# An antibody Fv against the PB1 domain of neutrophil cytosol factor 2

The binder covers a face of the PB1 domain of human neutrophil cytosol factor 2 where the N-terminal strands, the end of a helix and several loops meet. Aromatic side chains and prolines lie toward the middle, with lysines and an arginine around the rim.

Target sequence: PYTLKVHYKYTVVMKTQPGLPYSQVRDMVSKKLELRLEHTKLSYRPRDSNELVPLSEDSMKDAWGQVKNYCLTLWCENT

Starting Fv: VH: EVQLVQSGAEVKKPGASVKVSCKASGYTSTFNYVHWVRQAPGQGLEWIGGIYLFSGTAKYRRKFQGRVTMTADTSTSTVYMELSSLRSEDTAVYYCTRDAPLGDQYYPAYWGQGTLVTVSS VL: DVQVTQSPSSLSASVGDRVTITCRSSQSLVDDLGYNQLSWYLHKPGKAPQLLIYGASSRASGVPDRFSGSGSGTDFTLTISSLQPEDFATYYCLQNYDDLYTFGQGTKVEIK

Backbone model:
């Protein structure tokens, strides 16, 4: 199991499994934050970048490549 | 069970490079780290660096930065460590180790048999 | 950089003795989920290191009950309750709290 850390208005941490698809990761975040994610944006930070990139079905594999010490870090923002 | 088999002993001259391989057998996942650890004669265990197999991204202890390169070939389940600009102080037994999930965290648990690298004039 | 320091550097003991080795970290090793990122290894010349204790206090599979670990945060202890002939070896703690792992300097346990 990995650690999933999500920075929202507050930071939450939870257990996850590596390689999960976007929809499952999104559902885990929604449950942990007790939010409906229709009005939020999930993002991750690529290595060597100061820019956040939207998390999506297409970007999820790249996001798993950014894991550091068994931890995936995401950012959640209201839209 | 995971087993790690390393390449054979090496004798090198100062200034040369050495490349040690570490082949995994059994079930292995790319969502894992492999580390290299050495022990010089009369010294303790020293972590050199580790590589995240999924991305191929490596981190090295500062003293080795610039002299060490770790790579992975996931098609052959083999990890390599290359150490350049060898000095007599680099004479050591080099181990690869693979993390295992234990409890809810990861710890080095599978170890190769070690590779003796001797650097002499 | 996270530093870990073992004590003592070496000790002499007899079969049947209780042995205690300490490991002190320069910072807390408790991760975001509350787990101590500290493990203990046994190492004999000519053999690969062997994991004894993970998460500060959990025994690895196949490790005899005489080995136990305790502590949290910055101070950790490995205890061998009744030393056996096969336990004469060098012991290391390892921190894996961050992505730059650190071994302690080692503690050599020798026959008295």
């Amino acid at each position: 199991p990995y650690t999933l850390k999500v920075h929202y208005k507050y930071t939450v941490v939870m257990k996850t499994q590596p390689g999960l698809p976007y929809s499952q990761v999104r559902d885990m975040v929604s449950k942990k934050l007790e939010l409906r994610l229709e009005h939020t944006k999930l993002s991750y930070r690529p290595r060597d970048s100061n820019e956040l990139v939207p998390l999506s079905e297409d970007s999820m594999k790249d996001a798993w490549g950014q894991v550091k010490n068994y931890c995936l870090t995401l950012w959640c923002e209201n839209t | 069970e995971v087993q790690l088999v390393q390449s054979g002993a090496e004798v090198k001259k100062p200034g040369a490079s050495v490349k040690v391989s570490c082949k995994a057998s059994g079930y292995t996942s790319t969502f894992n780290y492999v580390h290299w650890v050495r022990q010089a004669p009369g010294q303790g265990l020293e972590w050199i660096g580790g590589i995240y197999l999924f991305s191929g991204t490596a981190k090295y202890r500062r003293k080795f930065q610039g002299r060490v390169t770790m790579t992975a070939d996931t098609s052959t389940s083999t990890v390599y460590m290359e150490l350049s600009s060898l000095r007599s102080e680099d004479t050591a037994v080099y181990y690869c180790t693979r993390d295992a999930p234990l409890g809810d965290q990861y710890y080095p648990a599978y170890w190769g048999q070690g590779t003796l690298v001797t650097v002499s004039s | 950089d996270v530093q870990v320091t073992q004590s003592p550097s070496s000790l002499s003991a007899s079969v049947g003795d209780r042995v205690t080795i300490t490991c002190r970290s320069s910072q807390s090793l408790v991760d975001d989920l509350g787990y101590n990122q500290l493990s203990w290894y046994l190492h004999k010349p000519g053999k690969a290191p062997q994991l004894l204790i993970y998460g500060a206090s959990s025994r690895a599979s196949g490790v005899p009950d005489r080995f136990s670990g305790s502590g949290s945060g910055t101070d950790f202890t490995l205890t061998i309750s009744s030393l056996q002939p096969e336990d004469f070896a060098t012991y290391y703690c390892l921190q894996n709290y961050d992505d730059l792992y650190t071994f302690g300097q080692g503690t050599k346990v020798e026959i008295k």

Binder residues carry H: for the heavy chain or L: for the light chain, and target residues have no prefix. Numbering is sequential along each chain. All structures and outcomes are computed, not measured, with each change in binding reflecting how a structure prediction model rates the variant's interface.

## The target's N-terminus and Arg47

Variant 1 makes H:Y52F, H:S55N, H:T57D and H:Y106F in the starting design, the initial baseline, and is less likely to bind, by the model. H:Asp57 forms a salt bridge with Arg47, and H:Asn55 hydrogen-bonds to Arg47 and the Gly65 backbone. Both new phenylalanines keep the packing of the tyrosines they replace, but H:Phe52 has no hydroxyl to bond with Tyr2. That loss may help outweigh the new polar contacts.

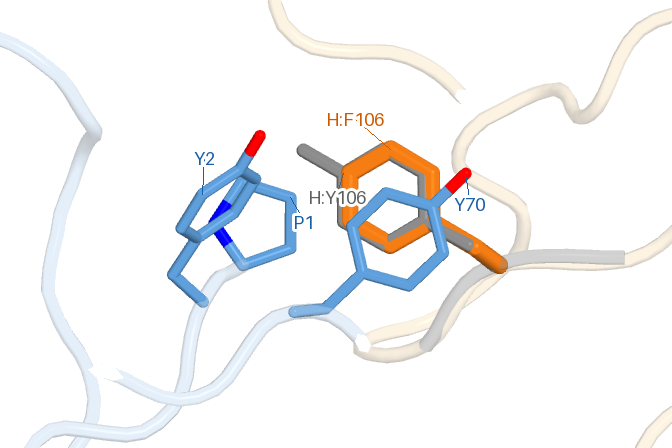
H:Y106F is shown beside Pro1, Tyr2 and Tyr70, with the old side chain gray, the new one orange and target residues blue. Each close-up shows one of several predicted models, with close polar atoms joined by dashes; the text counts only contacts that most of the models share.

Variant 2 combines H:T57E, H:Y106M, L:L33M and L:D98Y, and the model finds it less likely to bind. H:Glu57 turns the hydrogen bond with Arg47 into a salt bridge, while the light-chain positions keep their partners. H:Met106 holds Pro1 and Tyr70 but loses Tyr2, which suggests that a flat ring spans this patch better than a flexible chain.

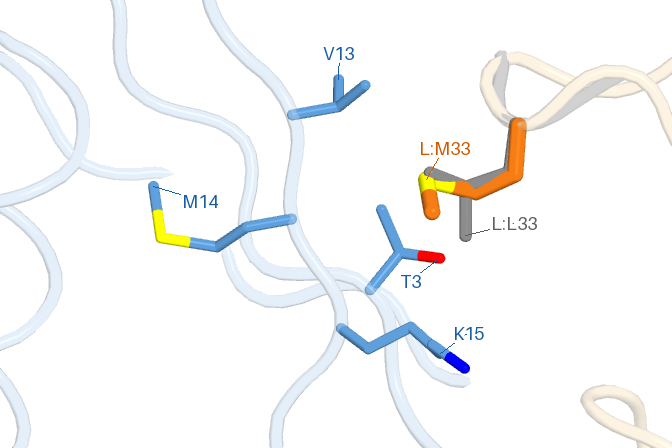
L:L33M is shown with Thr3, Val13, Met14 and Lys15.

## The target loop from Val67 to Tyr70

With H:Y33F, H:T57S, H:P101E and L:D99E, variant 3 is more likely to bind, by the model, and becomes the baseline. H:Phe33 stays against Tyr70 but gives up the hydrogen bond to the Asn69 backbone. The longer L:Glu99 now bonds to that backbone, and H:Tyr52 switches its hydrogen bonding from Tyr2 to the backbone of Asn69 and Tyr70, so neighbors may compensate for the missing hydroxyl. H:Glu101 rests against Pro1, which the proline only grazes, and H:Ser57 keeps the bond to Arg47.

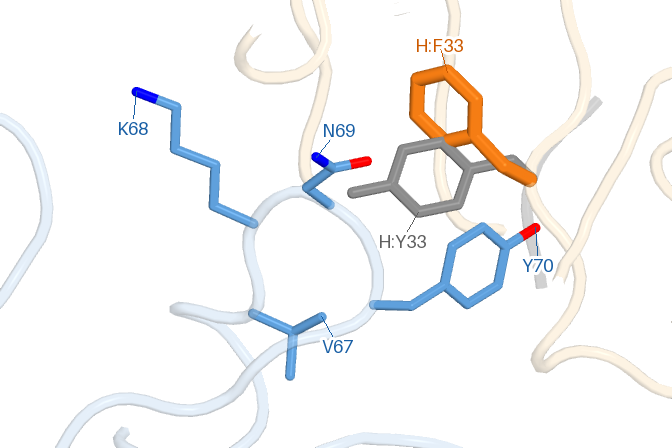
H:Y33F appears alongside Val67, Lys68, Asn69 and Tyr70.

Variant 4 pairs the reversions H:F33Y and L:E99D with H:Y52W. The model rates it less likely to bind than the new baseline. H:Tyr33 recovers its bond to Asn69, and the large indole of H:Trp52 reaches Tyr2, Trp64 and Gly65. However, neither H:Trp52 nor the shorter L:Asp99 bonds to the loop backbone, and L:Asn96 loses its bond to Asn69. The wider packing may come at the expense of this polar network.

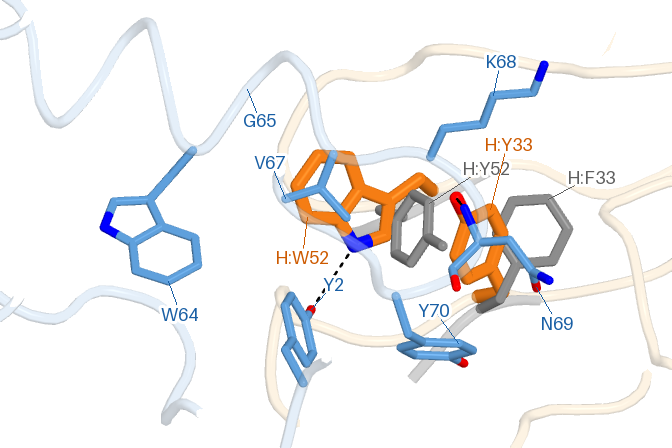
H:Y52W and H:F33Y are drawn with Tyr2, Trp64, Gly65 and the loop from Val67 to Tyr70.

## CDR-H2 and the target helix

H:S55N and H:E101D leave variant 5 less likely to bind in the model. H:Asn55 bonds to the Trp64 backbone, where the serine only brushes Gly65. H:Asp101, a methylene shorter than glutamate, mostly withdraws from Pro1, while H:Asp104 loses Pro1 and H:Tyr106 loses Tyr2. A looser fit of CDR-H3 over the target's N-terminus is a plausible cost.

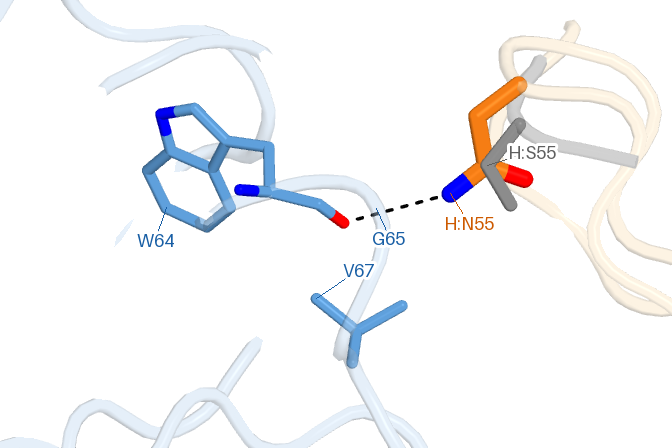
H:S55N is shown next to Trp64, Gly65 and Val67.

Variant 6 carries H:S55G, H:E101P and H:Y106F and is predicted to be far less likely to bind. H:Gly55 makes no lasting contact, H:Pro101 hardly reaches Pro1, and H:Ser57 loses its bond to Arg47. H:Phe106 keeps the tyrosine's packing partners. Glycine may make CDR-H2 more flexible, but these modest changes do not fully explain so large a drop.

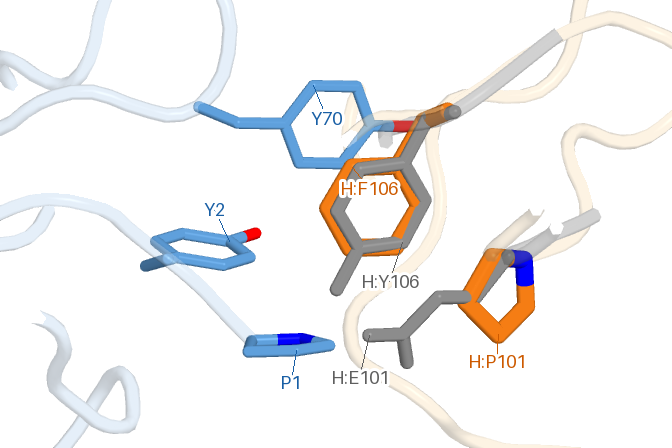
H:Y106F and H:E101P are shown with Pro1, Tyr2 and Tyr70.

Variant 7 introduces H:N32Y, H:F54Y and H:Q105G. By the model it is far more likely to bind, and all three mutations enter the baseline. Where H:Phe54 lies against Pro18 and Trp64, H:Tyr54 packs along Lys61, Trp64 and Gly65 and hydrogen-bonds to the Lys61 backbone. Tyrosine suits a helix end, where backbone carbonyls are often available to a hydroxyl. H:Tyr52 also returns from the loop backbone to Tyr2. H:Tyr32 only skims Tyr2 and Tyr70, and H:Gly105 makes no stable contact. H:Tyr54 thus offers the most visible explanation, although the other mutations could help by shaping their loops.

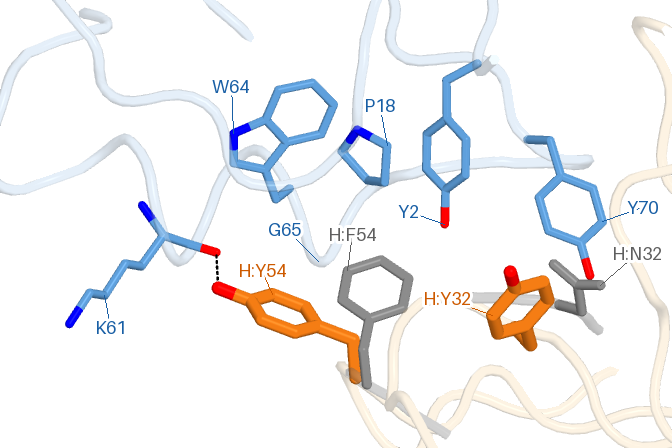
H:F54Y and H:N32Y appear with Tyr2, Pro18, Lys61, Trp64, Gly65 and Tyr70.

H:Y52W, H:A58Q and L:Y97Q make variant 8 far less likely to bind, according to the model. H:Gln58 stays clear of the target, and L:Gln97 keeps its main-chain bond to Asn69. H:Trp52 spreads onto Pro18 and Trp64, while H:Tyr54 loses both Trp64 and its bond to Lys61. As in variant 4, the indole seems to gain surface at its neighbors' expense.

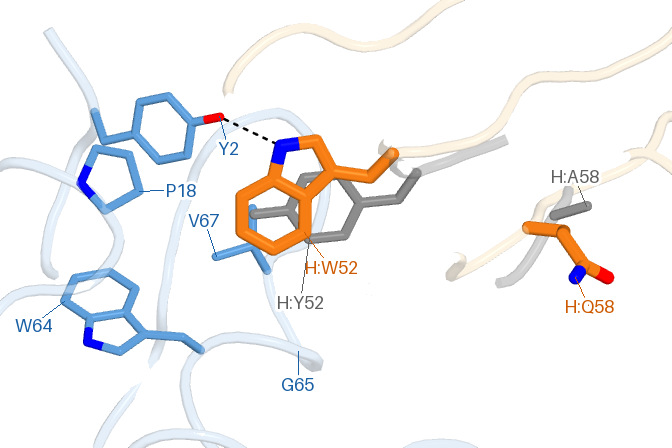
H:Y52W and H:A58Q are drawn with Tyr2, Pro18, Trp64, Gly65 and Val67.

Variant 9, with H:Y54I, H:S57Y, H:D104Q and L:L33Q, comes out of the model far less likely to bind. The Fv adopts a different pose, in which H:Ile54 leaves the helix and the bulky H:Tyr57 moves from Arg47 to Pro18, Gly19 and Trp64. Neutral H:Gln104 cannot keep the salt bridge to Lys15, and polar L:Gln33 loses the leucine's packing against Thr3 and Val13. With several anchors gone together, no single cause can be assigned.

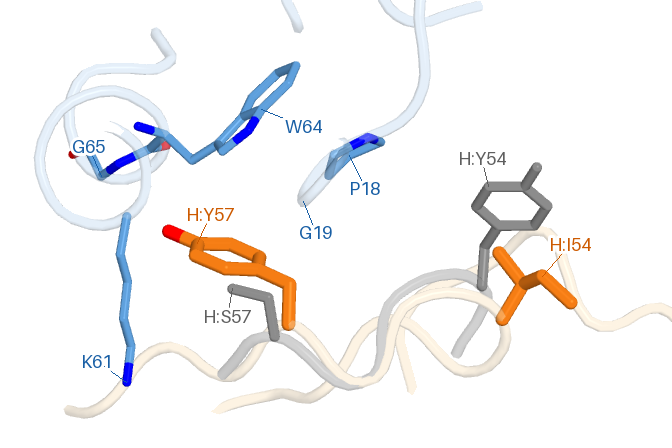
H:S57Y and H:Y54I are shown near Pro18, Gly19, Lys61, Trp64 and Gly65, with the baseline binder overlaid on the variant's pose.

In variant 10, H:F33I, H:A58Q, H:K59E and H:E101F make binding far less likely, by the model. H:Glu59 replaces a like-charge approach to Arg47 with a salt bridge, and H:Gln58 grazes the same arginine. H:Ile33 and H:Phe101 retain Tyr70 and Pro1, respectively. However, H:Tyr52 shifts from Tyr2 to the loop backbone and H:Tyr54 loses its bond to Lys61, which may matter more than the improved charge pairing.

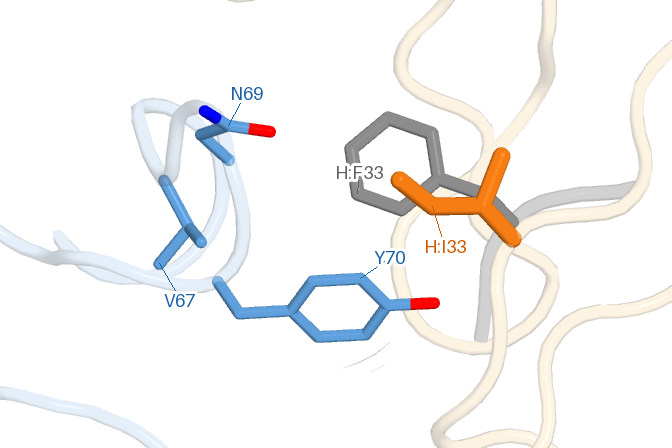
H:F33I is shown beside Val67, Asn69 and Tyr70.

## The aromatic center and its surroundings

Variant 11 makes H:S29D and L:L100I and is about as likely to bind as the baseline, by the model. Neither position has a persistent target contact before or after mutation, which fits the neutral result. The baseline remains variant 7.

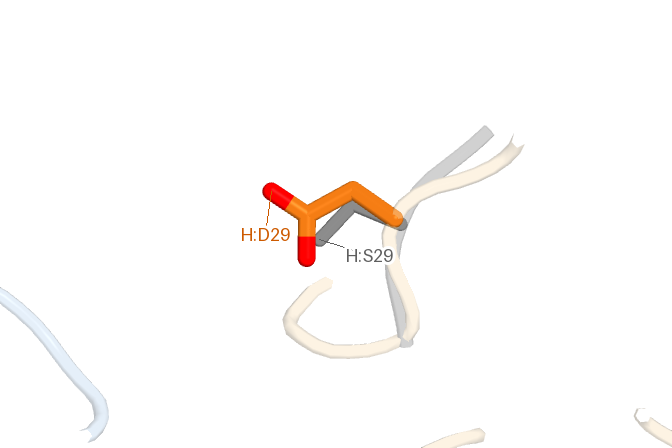
H:S29D is shown with no target residue close enough to draw.

Variant 12 carries H:Y52R and H:Y106W, and the model judges it far less likely to bind. In the baseline, these tyrosines between them contact Pro1, Tyr2, Gly65, Val67 and Tyr70. A positive charge and a larger ring may fit that surface poorly, but the variant cannot be placed reliably, so its contacts are unknown.

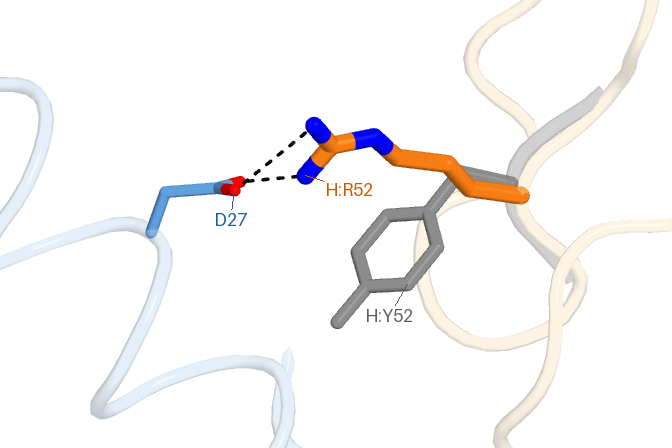
H:Y52R is drawn near Asp27, with the baseline binder overlaid on the variant's pose.

With H:F33V, H:Y54E and H:A58Y, variant 13 is far less likely to bind in the prediction. The mutations remove the rings that lie against Tyr70 and the helix, and add one at a position with no lasting baseline contact. Lost aromatic packing is a reasonable guess, though the pose is too uncertain to confirm it.

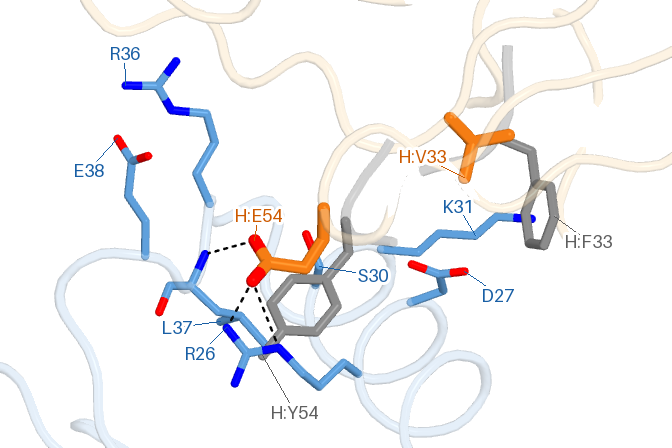
H:Y54E and H:F33V appear with Arg26, Asp27, Ser30, Lys31, Arg36, Leu37 and Glu38, with the baseline binder superimposed on the variant's pose.

Variant 14 combines L:Q37K with L:L100I. The model finds it slightly more likely to bind, and both mutations are carried forward. Neither position engages the target before or after. Elsewhere, H:Tyr52 adds packing against Tyr2, and H:Lys59 no longer sits close to the positive Arg47, so any benefit is probably indirect. L:L100I also occurs in the neutral variant 11, which points toward L:Q37K without isolating it.

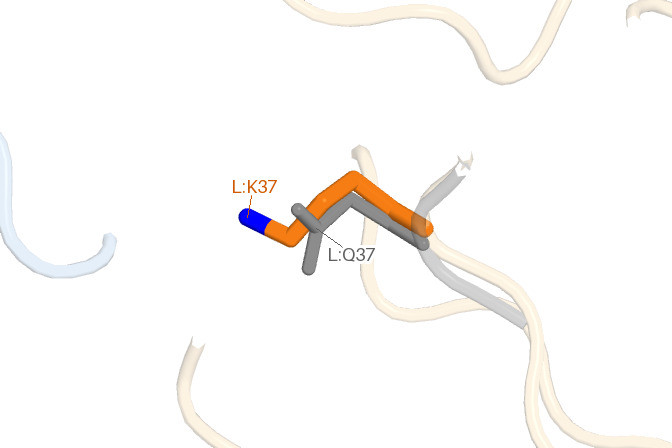
L:Q37K is shown with no target residue within drawing range.

H:Y106V and L:D32Y render variant 15 far less likely to bind, by the model. The small H:Val106 reaches Tyr70 but loses Pro1 and Tyr2. L:Tyr32 lies against Lys5 and Val13 but lacks the charge for the aspartate's salt bridge to Lys5, and L:Tyr35 loses its bond to Lys15. Both the reduced packing and the lost charge pair could contribute.

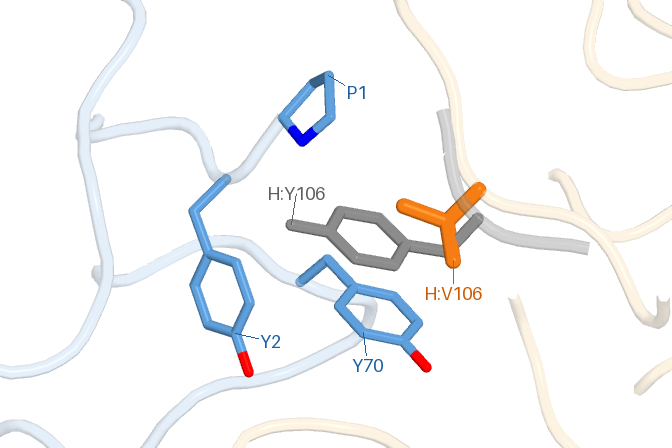
H:Y106V is shown with Pro1, Tyr2 and Tyr70.

Variant 16 restores starting residues through H:Y32N, H:Y54F, H:S57T and L:E99D, and the model makes it far less likely to bind. The Fv moves to another surface. H:Phe54 leaves the helix for Leu52 and Trp75, H:Thr57 trades Arg47 for Glu77, L:Asp99 trades Lys68 for Lys9, and H:Asn32 bonds to the backbone of His7 and Tyr8. The replaced residues appear, as a group, to support the baseline pose.

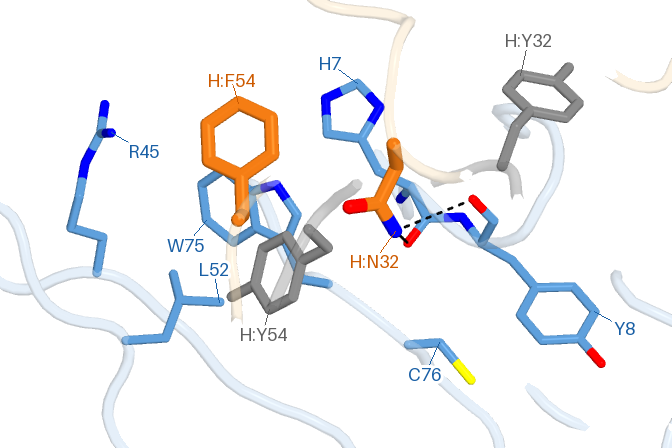
H:Y54F and H:Y32N are drawn with His7, Tyr8, Arg45, Leu52, Trp75 and Cys76, with the baseline binder overlaid on the variant's pose.

Variant 17 brings together H:F31L, H:D104E, H:Y106L and L:L33N. It is far less likely to bind, by the model. The baseline residues cover Pro18 and Gly19, pair with Lys15, span Pro1, Tyr2 and Tyr70, and touch Val13, respectively. Losing two rings and a hydrophobic contact may be too much, but no dependable pose emerges to show what replaces them.

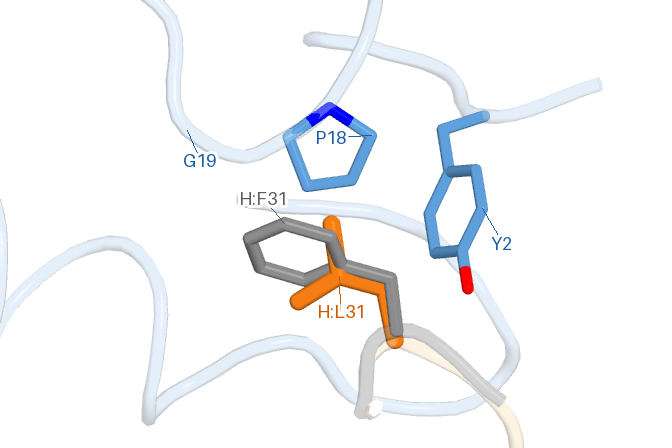
H:F31L is shown beside Tyr2, Pro18 and Gly19.

## The whole interface

The best design is variant 14, which the model rates far more likely to bind than the start, with a confidently predicted interface. It carries H:N32Y, H:Y33F, H:F54Y, H:T57S, H:P101E, H:Q105G, L:Q37K, L:D99E and L:L100I.

Final Fv: VH: EVQLVQSGAEVKKPGASVKVSCKASGYTSTFYFVHWVRQAPGQGLEWIGGIYLYSGSAKYRRKFQGRVTMTADTSTSTVYMELSSLRSEDTAVYYCTRDAELGDGYYPAYWGQGTLVTVSS VL: DVQVTQSPSSLSASVGDRVTITCRSSQSLVDDLGYNKLSWYLHKPGKAPQLLIYGASSRASGVPDRFSGSGSGTDFTLTISSLQPEDFATYYCLQNYDEIYTFGQGTKVEIK

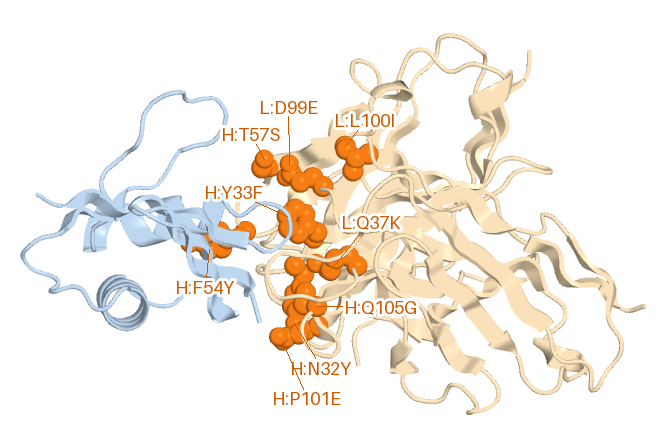
The final complex shows the target in pale blue and the binder in pale orange, with side chains that differ from the start as orange spheres.

Because every variant changes several residues, preferences at single positions are inferences. The predictions favor an aromatic center, with H:Phe31 on Pro18 and Gly19, H:Phe33 on Tyr70, and H:Tyr106 across Pro1, Tyr2 and Tyr70. In CDR-H2 they favor rings that both pack and hydrogen-bond, namely H:Tyr52 at Tyr2 and H:Tyr54 at the helix, with the small polar H:Ser55 and H:Ser57 bonding to the Gly65 backbone and Arg47. Acidic side chains complete the site. H:Asp104 pairs with Lys15, L:Asp32 pairs with Lys5, H:Asp99 bonds to Tyr70, and the longer H:Glu101 and L:Glu99 reach Pro1 and Lys68.

The predictions disfavor every variant that replaces H:Tyr52, H:Tyr54 or H:Tyr106, even with another aromatic residue. They also argue against trading existing contacts for new ones, since neither tryptophan's broader packing nor an added salt bridge to Arg47 rescues any variant that carries it.